# Tuning an antibody Fv against a Mut7-C domain-containing protein

The target is the ubiquitin Mut7-C domain-containing protein from Geobacteraceae.

Target sequence: MIEVTVNLLATFRTDRFKEEQQHVPEGTTVGSMVSAFGICEKEVGMALVNGRHAPMAHPLSHGDVLHLAPWIAGG

Starting Fv, numbered sequentially along each chain: VH: EVQLVESGGGLVQPGGSLRLSCAASGFTSDDSYDHWVRQAPGKGLEWVASINTNNGGTSYADSVKGRFTISADTSKNTAYLQMNSLRAEDTAVYYCARMEPGGKFYWGQGTLVTVSS VL: DIQMTQSPSSLSASVGDRVTITCRASQSIDILLAWYQQKPGKAPKLLIYSATTLQSGVPSRFSGSRSGTDFTLTISSLQPEDFATYYCQQHFSLPLTFGQGTKVEIK

In silico complex, binder last:
């Protein structure tokens, strides 16, 4: 199991959370996290791992910080 | 290599119309949020209009609402700005900018629109 | 609408100087801020995205920082090719808004 801090922005927070630590299996990707939250990949305008853009297939590591936002957060 | 190329700029009289095109190439995703941003001579950058190519949702600056229409043809990988009822204050270089997943913006070279008698 | 207040509007500097440019957002925009460099007759060039992340191919003398709604672009040692106009831009919400720009000139 690895620990990843996830920050959700804007409408992604609705019925979810703003910031949370997630305990997930090794090999978990950005895309599998997005799917687990019930977020459609096409709605993701920003996916950053430790401040850098990461594709959906990007594997997460212990201690990673993931930011997820829709294309436009407010509006 | 990704590229955005604007076209359709030119000289037009007040009250006239122009249609700008932004042809995209080299992008691997159909998912984008496309924008038009303009810059008047010697001035800063001003957002004009946006389209979410996934759902067709559009938004406009107050200064152009009712006069400009943004659209996209995903089969041609091209966004458009139809500009009607042009005014002298619309004179600017018009850039298209594409926001791709990750919040990165790609910019074209710009096309000049001059609105003058 | 979110207003981006950029300062200074211009500055004069010499090669080798440390240059600092600031933007303040009128409300929270989280990390959804970009910095651009623009030279005359050219499109804006992305330097920094997500407030602090250096774009690929951009020299490491450029850096971005954030404290709440205050954002800073720093050039640690100004080079001749860095004389340009710089803009911040938020993309938290529409309308997209830009700072008014900072012209960096040769002293």
């Amino acid at each position: 199991m690895i620990e990843v801090t996830v920050n959700l922005l804007a409408t992604f927070r609705t019925d979810r959370f703003k910031e949370e630590q997630q305990h997930v299996p090794e090999g978990t990707t950005v895309g599998s996290m997005v799917s687990a939250f019930g977020i459609c990949e096409k709605e993701v305008g920003m996916a950053l791992v430790n401040g850098r853009h990461a594709p959906m297939a990007h594997p997460l590591s212990h201690g990673d910080v993931l930011h997820l936002a829709p294309w436009i957060a407010g509006g | 290599e990704v590229q955005l190329v604007e076209s359709g700029g030119g000289l037009v009289q007040p009250g006239g119309s122009l249609r700008l095109s932004c042809a995209a190439s080299g992008f691997t995703s159909d998912d984008s949020y496309d924008h038009w941003v303009r810059q008047a001579p010697g001035k800063g950058l001003e957002w004009v209009a946006s389209i979410n190519t996934n759902n067709g949702g559009t938004s406009y600056a107050d200064s152009v609402k009712g006069r400009f229409t943004i659209s996209a043809d995903t089969s041609k990988n091209t966004a458009y700005l139809q500009m009607n009822s042009l005014r002298a204050e619309d004179t600017a270089v018009y850039y298209c900018a594409r926001m791709e997943p990750g919040g990165k913006f790609y910019w074209g070279q710009g096309t000049l629109v001059t609105v003058s008698s | 609408d979110i207003q981006m207040t950029q300062s200074p509007s211009s500055l004069s500097a010499s090669v080798g100087d440390r240059v600092t440019i600031t933007c303040r957002a009128s409300q929270s925009i989280d990390i959804l801020l970009a910095w651009y460099q623009q030279k005359p007759g050219k499109a804006p060039k992305l330097l920094i995205y997500s407030a602090t992340t250096l774009q690929s191919g951009v020299p490491s003398r450029f850096s971005g920082s954030r404290s709440g709604t205050d954002f800073t672009l720093t050039i640690s040692s100004l080079q001749p090719e860095d004389f340009a106009t710089y803009y911040c831009q938020q993309h938290f919400s529409l309308p997209l808004t830009f700072g008014q720009g900072t012209k960096v000139e040769i002293k």

All structures and outcomes here are computed predictions, untested by experiment.

## Mutant 1

Light-chain p.Ser50Gly and p.His91Ser give a predicted poorer binder than the starting design, which remains the incumbent. Ser50 originally grazes target Met46 and Leu48, and His91 grazes target Trp71 and Ile72. With both shortened, the binder has no reliable placement, and neither change can be blamed alone.

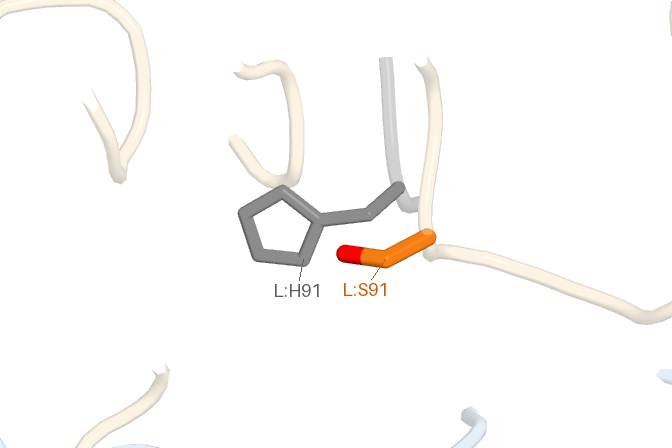
Light-chain p.His91Ser, with the old side chain gray and the new orange; target residues, blue in other close-ups, are too distant to appear. Here and below, any dashes link polar atoms that lie close in one sampled model; the text follows the consensus of the predictions, so the two can differ.

## Mutant 2

Light-chain p.His91Tyr is expected to weaken the complex. Histidine only brushes target Trp71 and Ile72, yet tyrosine leaves the binding mode uncertain. These faint contacts do not explain the loss, and His91 stays.

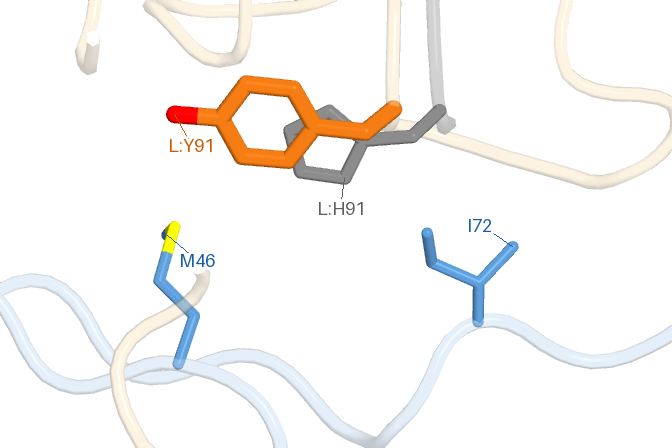
Light-chain p.His91Tyr beside target Met46 and Ile72.

## Mutant 3

Light-chain p.Tyr49Phe keeps predicted affinity about the same. This framework tyrosine skims target Gly51, Arg52 and His53. Without its hydroxyl, the ring makes no lasting contact, and light-chain Thr53 stops packing against target Arg52. Those contacts appear to matter little here, and the incumbent stands.

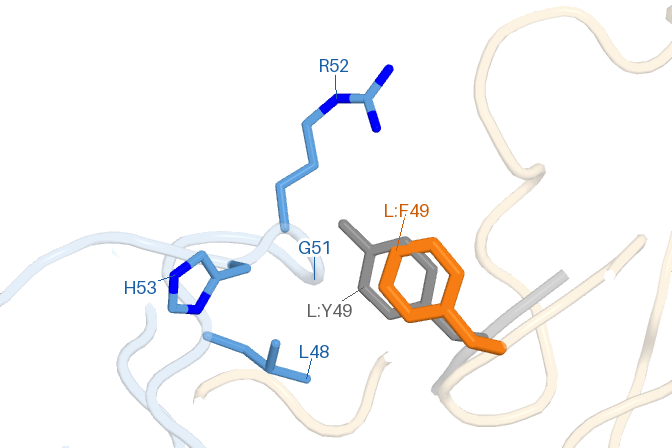
Light-chain p.Tyr49Phe near target Leu48, Gly51, Arg52 and His53.

## Mutant 4

Heavy-chain p.Met99Val makes a far poorer predicted binder and is dropped. Met99, in CDR-H3, rests against target Trp71, whereas the mutant finds no convincing pose. Short, branched valine probably lacks the reach to cover the indole ring.

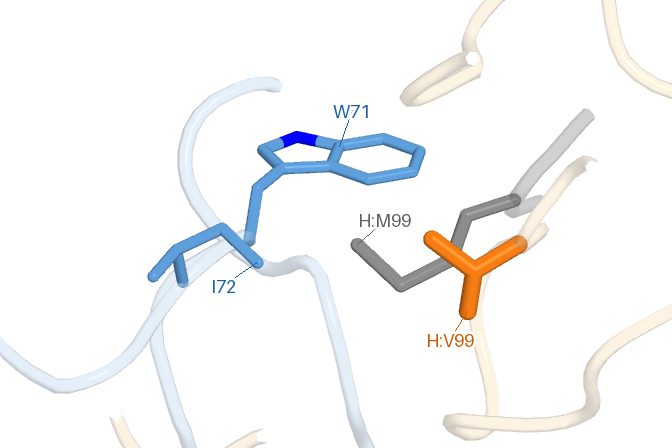
Heavy-chain p.Met99Val with target Trp71 and Ile72.

## Mutant 5

Heavy-chain p.Tyr33Thr with light-chain p.Asp30Asn, p.Leu54Tyr and p.Leu96Pro is expected to weaken the complex greatly. In the incumbent, Tyr33 lies against target Trp71 and Ile72, Asp30 meets target Leu9, the Leu54 backbone hydrogen-bonds to target Arg52, and Leu96 grazes target Ile72. The mutant cannot be placed reliably and is discarded. Losing the aromatic ring or straining CDR-L3 with proline could each contribute.

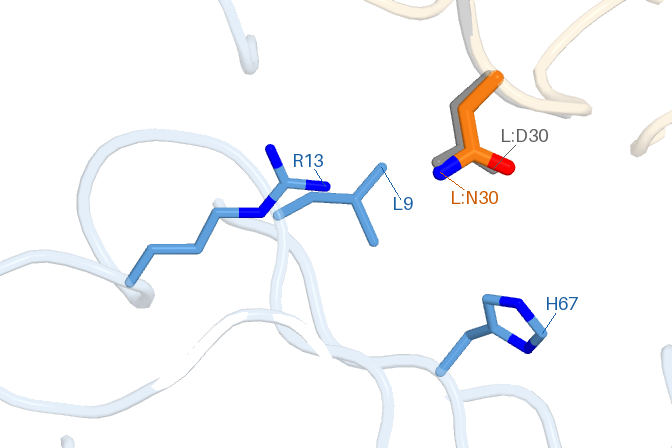
Light-chain p.Asp30Asn, overlaid on the earlier pose, with target Leu9, Arg13 and His67.

## Mutant 6

Light-chain p.Leu32Phe raises predicted affinity, and this mutant becomes the incumbent. Leucine at this CDR-L1 position touches target Leu9 and Met46. Phenylalanine keeps both and also reaches target Ala69 and Ala73. Alanines leave room for a broad, flat ring, so the gain plausibly comes from covering this nonpolar patch more fully.

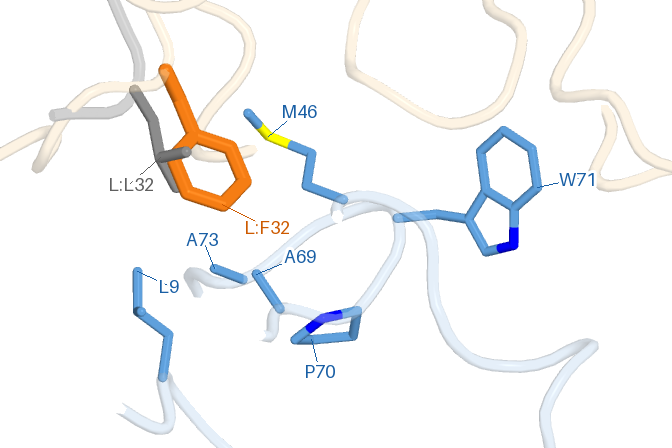
Light-chain p.Leu32Phe among target Leu9, Met46, Ala69 and Ala73.

## Mutant 7

Heavy-chain p.Met99Lys is modelled as a much poorer binder than the incumbent and is rejected. Methionine's packing against target Trp71 gives way to an unresolved pose. Lysine is long and unbranched too, so reach alone seems insufficient: burying its positive charge is probably costly.

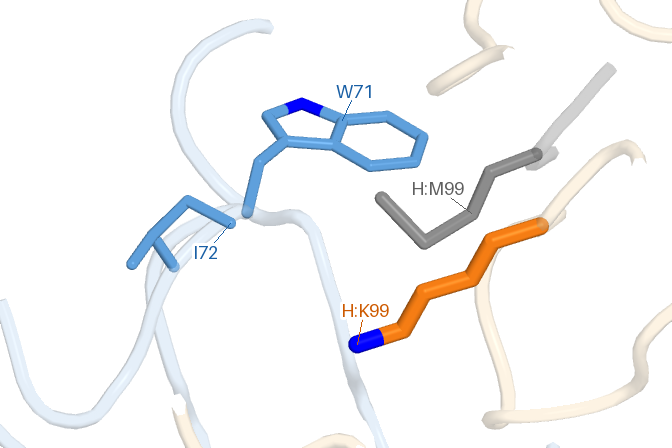
Heavy-chain p.Met99Lys beside target Trp71 and Ile72.

## Mutant 8

Heavy-chain p.Tyr33Arg is expected to weaken the complex severely. The CDR-H1 tyrosine covers target Trp71 and Ile72, while arginine yields no dependable arrangement. Arginine can stack on tryptophan, but its flexible, charged side chain is presumably a poor substitute beside isoleucine. Tyr33 is retained.

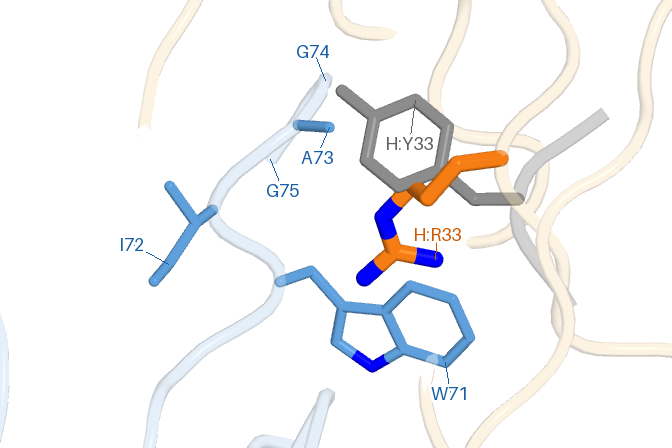
Heavy-chain p.Tyr33Arg along the target segment from Trp71 to Gly75.

## Mutant 9

Heavy-chain p.Ser32Pro and p.Met99Leu with light-chain p.Phe32Gly and p.Phe92His lower predicted affinity sharply. Beforehand, heavy-chain Ser32 brushes target Trp71 and Met99 presses against it. Light-chain Phe32 covers its nonpolar patch, and Phe92 packs against target Ala73 while pairing with the backbone of target Ala73 and Gly74. No trustworthy pose remains. Losing so much hydrophobic surface is a plausible cause, though the effects cannot be separated, and nothing is kept.

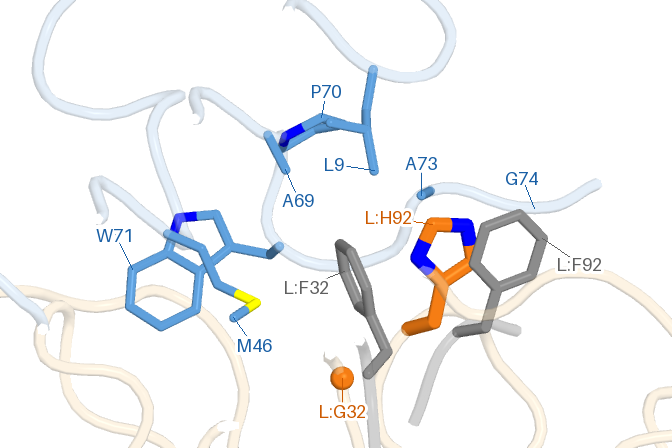
Light-chain p.Phe92His and p.Phe32Gly, overlaid on the earlier pose, near target Leu9, Met46, Ala69, Ala73 and Gly74.

## Mutant 10

Light-chain p.Thr53Ser and p.Leu94Phe give a far better predicted binder, and both carry forward. In CDR-L2, serine preserves threonine's hydrogen bond to the target Gly51 backbone. In CDR-L3, phenylalanine takes over leucine's contact with target Ile72.

Elsewhere, heavy-chain Ser32, Met99 and Pro101 gain packing against target Trp71, Ile72 and His53, respectively, while light-chain Phe92 loses packing against target Gly74. This suggests that the whole Fv seats more snugly, although neither change is tested alone.

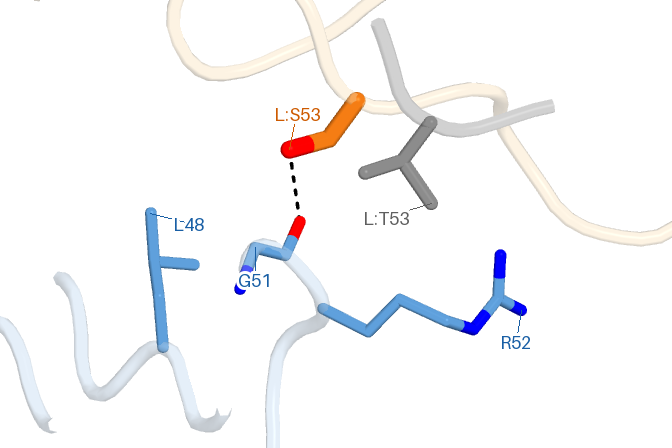
Light-chain p.Thr53Ser with target Leu48, Gly51 and Arg52.

## Mutant 11

Heavy-chain p.Lys104Glu with light-chain p.Ser93Thr is expected to weaken the complex greatly, so the incumbent stays. Lys104 has no stable partner, whereas glutamate rests against target His53. Ser93 skims target Ile72, Gly74 and Gly75, whereas threonine settles against Gly74.

Heavy-chain Asn54, Pro101 and Gly103 gain hydrogen bonds to target Lys42, His53 and Gly45, respectively, but the heavy-chain packing acquired in mutant 10 disappears. The added bonds may not repay that loss.

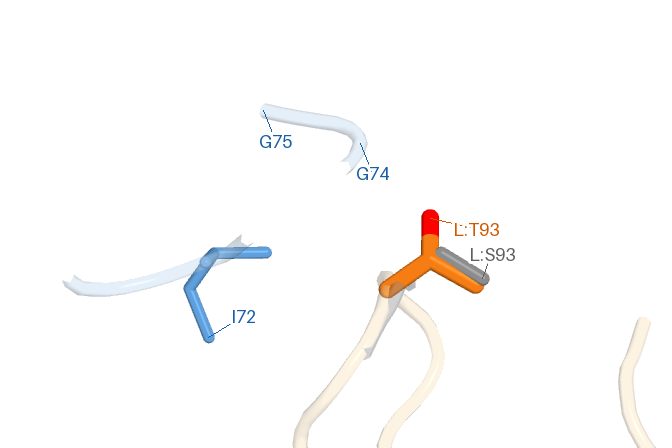
Light-chain p.Ser93Thr near target Ile72, Gly74 and Gly75.

## Mutant 12

Heavy-chain p.Met99Val and p.Gly102Tyr with light-chain p.Phe92His and p.Phe94Lys cut computed affinity steeply and are all rejected. In the incumbent, Met99 contacts target Trp71 and Ile72, Gly102 pairs with the target Gly45 backbone, Phe92 holds target Ala73 and Gly74, and Phe94 covers target Ile72. The mutant has no well-defined pose. Valine is already unfavorable alone, tyrosine may crowd the backbone pairing, and lysine puts charge against a nonpolar partner.

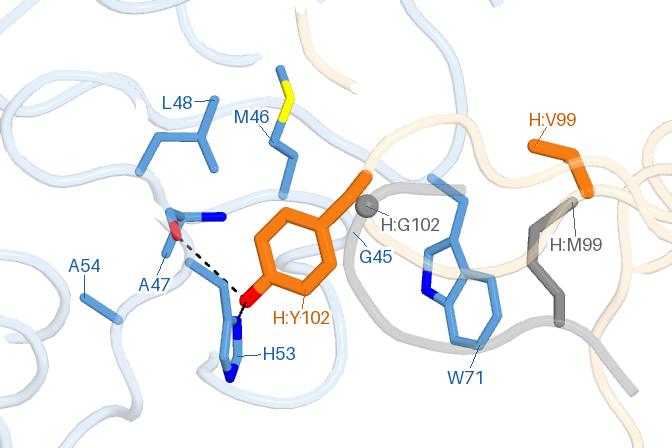
Heavy-chain p.Gly102Tyr and p.Met99Val near target Gly45, Met46, His53 and Trp71.

## Mutant 13

Heavy-chain p.Ser32Gly with light-chain p.Ile31Glu, p.Tyr49Phe and p.Ser53Asn makes a poorer predicted binder, leaving the incumbent in place. Gly32 loosens serine's contact with target Trp71. Glu31 meets target Leu48 instead of Leu9 and Met46. Phe49 still touches target His53 but loses tyrosine's hydrogen bond to its backbone. Asn53 keeps the bond to target Gly51, adds one to the His53 backbone and leans on target Arg52.

Heavy-chain Pro101 and light-chain Phe32 also lose packing against target His53 and Pro70, respectively. Again, new polar contacts apparently fail to offset lost packing.

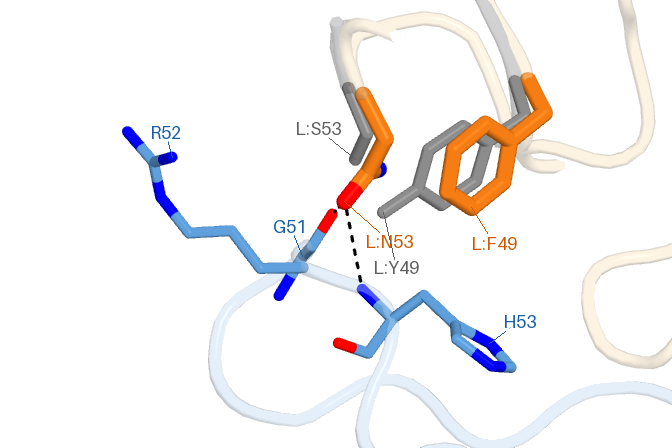
Light-chain p.Ser53Asn and p.Tyr49Phe, with the old binder overlaid on the new pose, beside target Gly51, Arg52 and His53.

## Mutant 14

Heavy-chain p.Met99Gln and p.Lys104Glu with light-chain p.Ile31Leu and p.Phe92Tyr are expected to strengthen the complex, and all enter the incumbent. Gln99 gives up methionine's contact with target Ile72 but stays against Trp71 and hydrogen-bonds to its backbone. Glutamine offers similar reach without charge, which may be why it fits. Glu104, unlike lysine, touches and hydrogen-bonds to target His53. Leu31 preserves the contacts with target Leu9 and Met46, as Tyr92 does with target Ala73 and Gly74.

Backbone pairing with target Gly45 shifts from heavy-chain Gly102 to Gly103, and heavy-chain Pro101 pairs with target Ala47. Heavy-chain Asp31 replaces Ser32 against target Trp71, whose backbone loses a bond from light-chain His91. No single change earns the credit, and Glu104 also occurs in the unfavorable mutant 11.

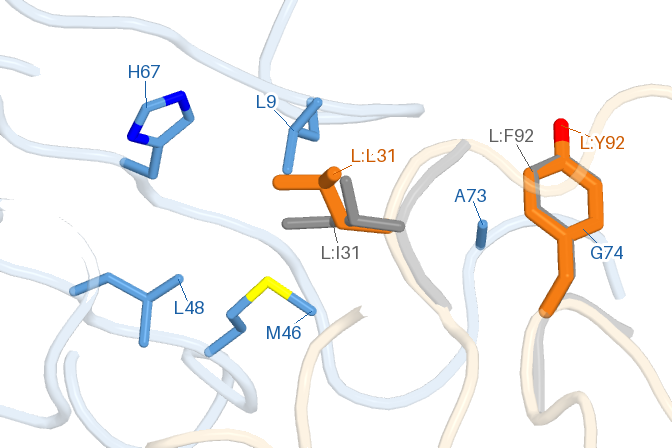
Light-chain p.Phe92Tyr and p.Ile31Leu with target Leu9, Met46, His67, Ala73 and Gly74.

## Mutant 15

Light-chain p.Leu33Phe raises modelled affinity and is kept. Neither side chain at this CDR-L1 position makes persistent contact with the target, but neighboring light-chain Phe32 now reaches target Ile72. The effect is probably indirect, with the larger residue adjusting how the loop presents its neighbor.

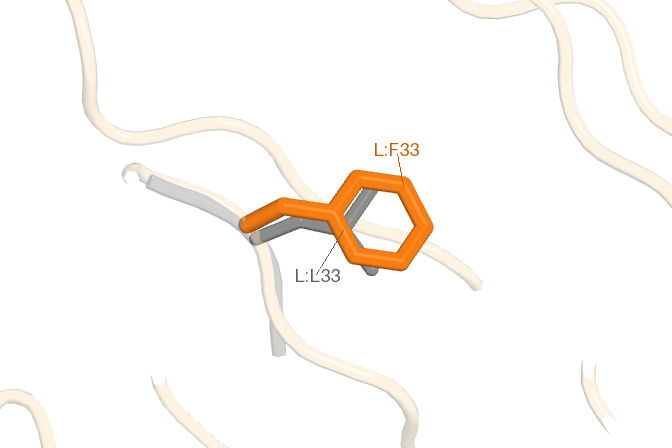
Light-chain p.Leu33Phe, with no target residue near enough to show.

## Mutant 16

Heavy-chain p.Asp31Val is predicted to bind on par with the incumbent and is not adopted. Valine keeps aspartate's packing against target Lys42 and Trp71 but loses the salt bridge to Lys42. That bridge may add little, perhaps because water competes well for both charges.

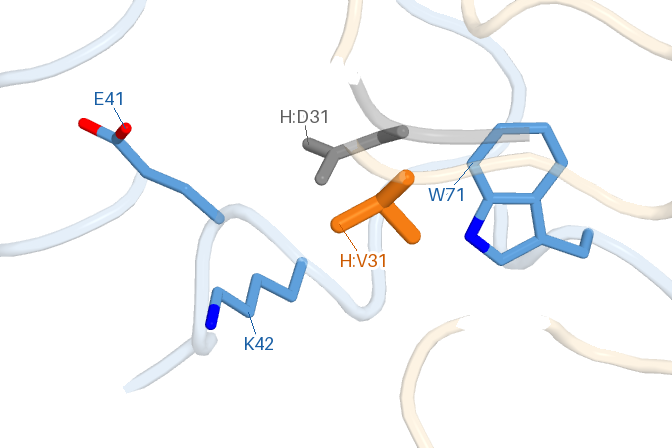
Heavy-chain p.Asp31Val near target Glu41, Lys42 and Trp71.

## What this target wants

The best design is mutant 15, predicted to bind far better than the start. It carries heavy-chain p.Met99Gln and p.Lys104Glu, plus light-chain p.Ile31Leu, p.Leu32Phe, p.Leu33Phe, p.Thr53Ser, p.Phe92Tyr and p.Leu94Phe.

Final Fv: VH: EVQLVESGGGLVQPGGSLRLSCAASGFTSDDSYDHWVRQAPGKGLEWVASINTNNGGTSYADSVKGRFTISADTSKNTAYLQMNSLRAEDTAVYYCARQEPGGEFYWGQGTLVTVSS VL: DIQMTQSPSSLSASVGDRVTITCRASQSIDLFFAWYQQKPGKAPKLLIYSATSLQSGVPSRFSGSRSGTDFTLTISSLQPEDFATYYCQQHYSFPLTFGQGTKVEIK

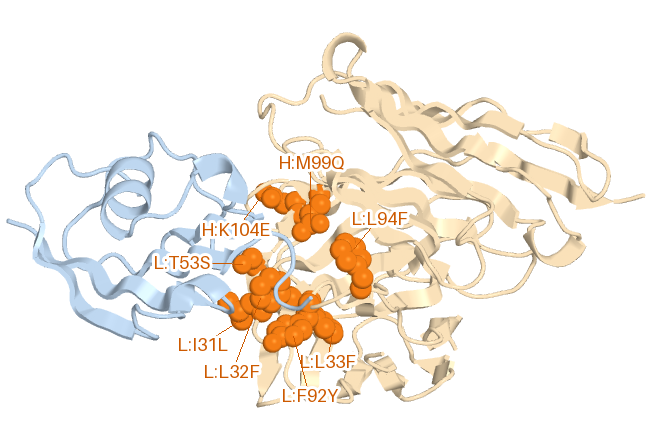
The final complex, with the target pale blue, the binder pale orange and side chains that differ from the start as orange spheres.

The predictions favor aromatic cover over the target stretch from Ala69 to Ala73, supplied by heavy-chain Tyr33 and light-chain Phe32, Tyr92 and Phe94, with apparent indirect support from light-chain Phe33. An aliphatic residue at light-chain position 31 suits target Leu9 and Met46. Heavy-chain position 99 appears to need a long, unbranched, uncharged side chain beside target Trp71.

Around this core, the favored design pairs CDR-H3 with the backbone of target Gly45 and Ala47, and CDR-L3 with that of target Ala73 and Gly74. Hydroxyl-bearing light-chain Ser53 and Tyr49 bond to the target Gly51 and His53 backbones, respectively.

The predictions argue against positive charge at heavy-chain positions 33 and 99, valine at 99, and tyrosine at light-chain position 91. More tentatively, they disfavor shrinking the aromatic residues or trading close packing for extra hydrogen bonds.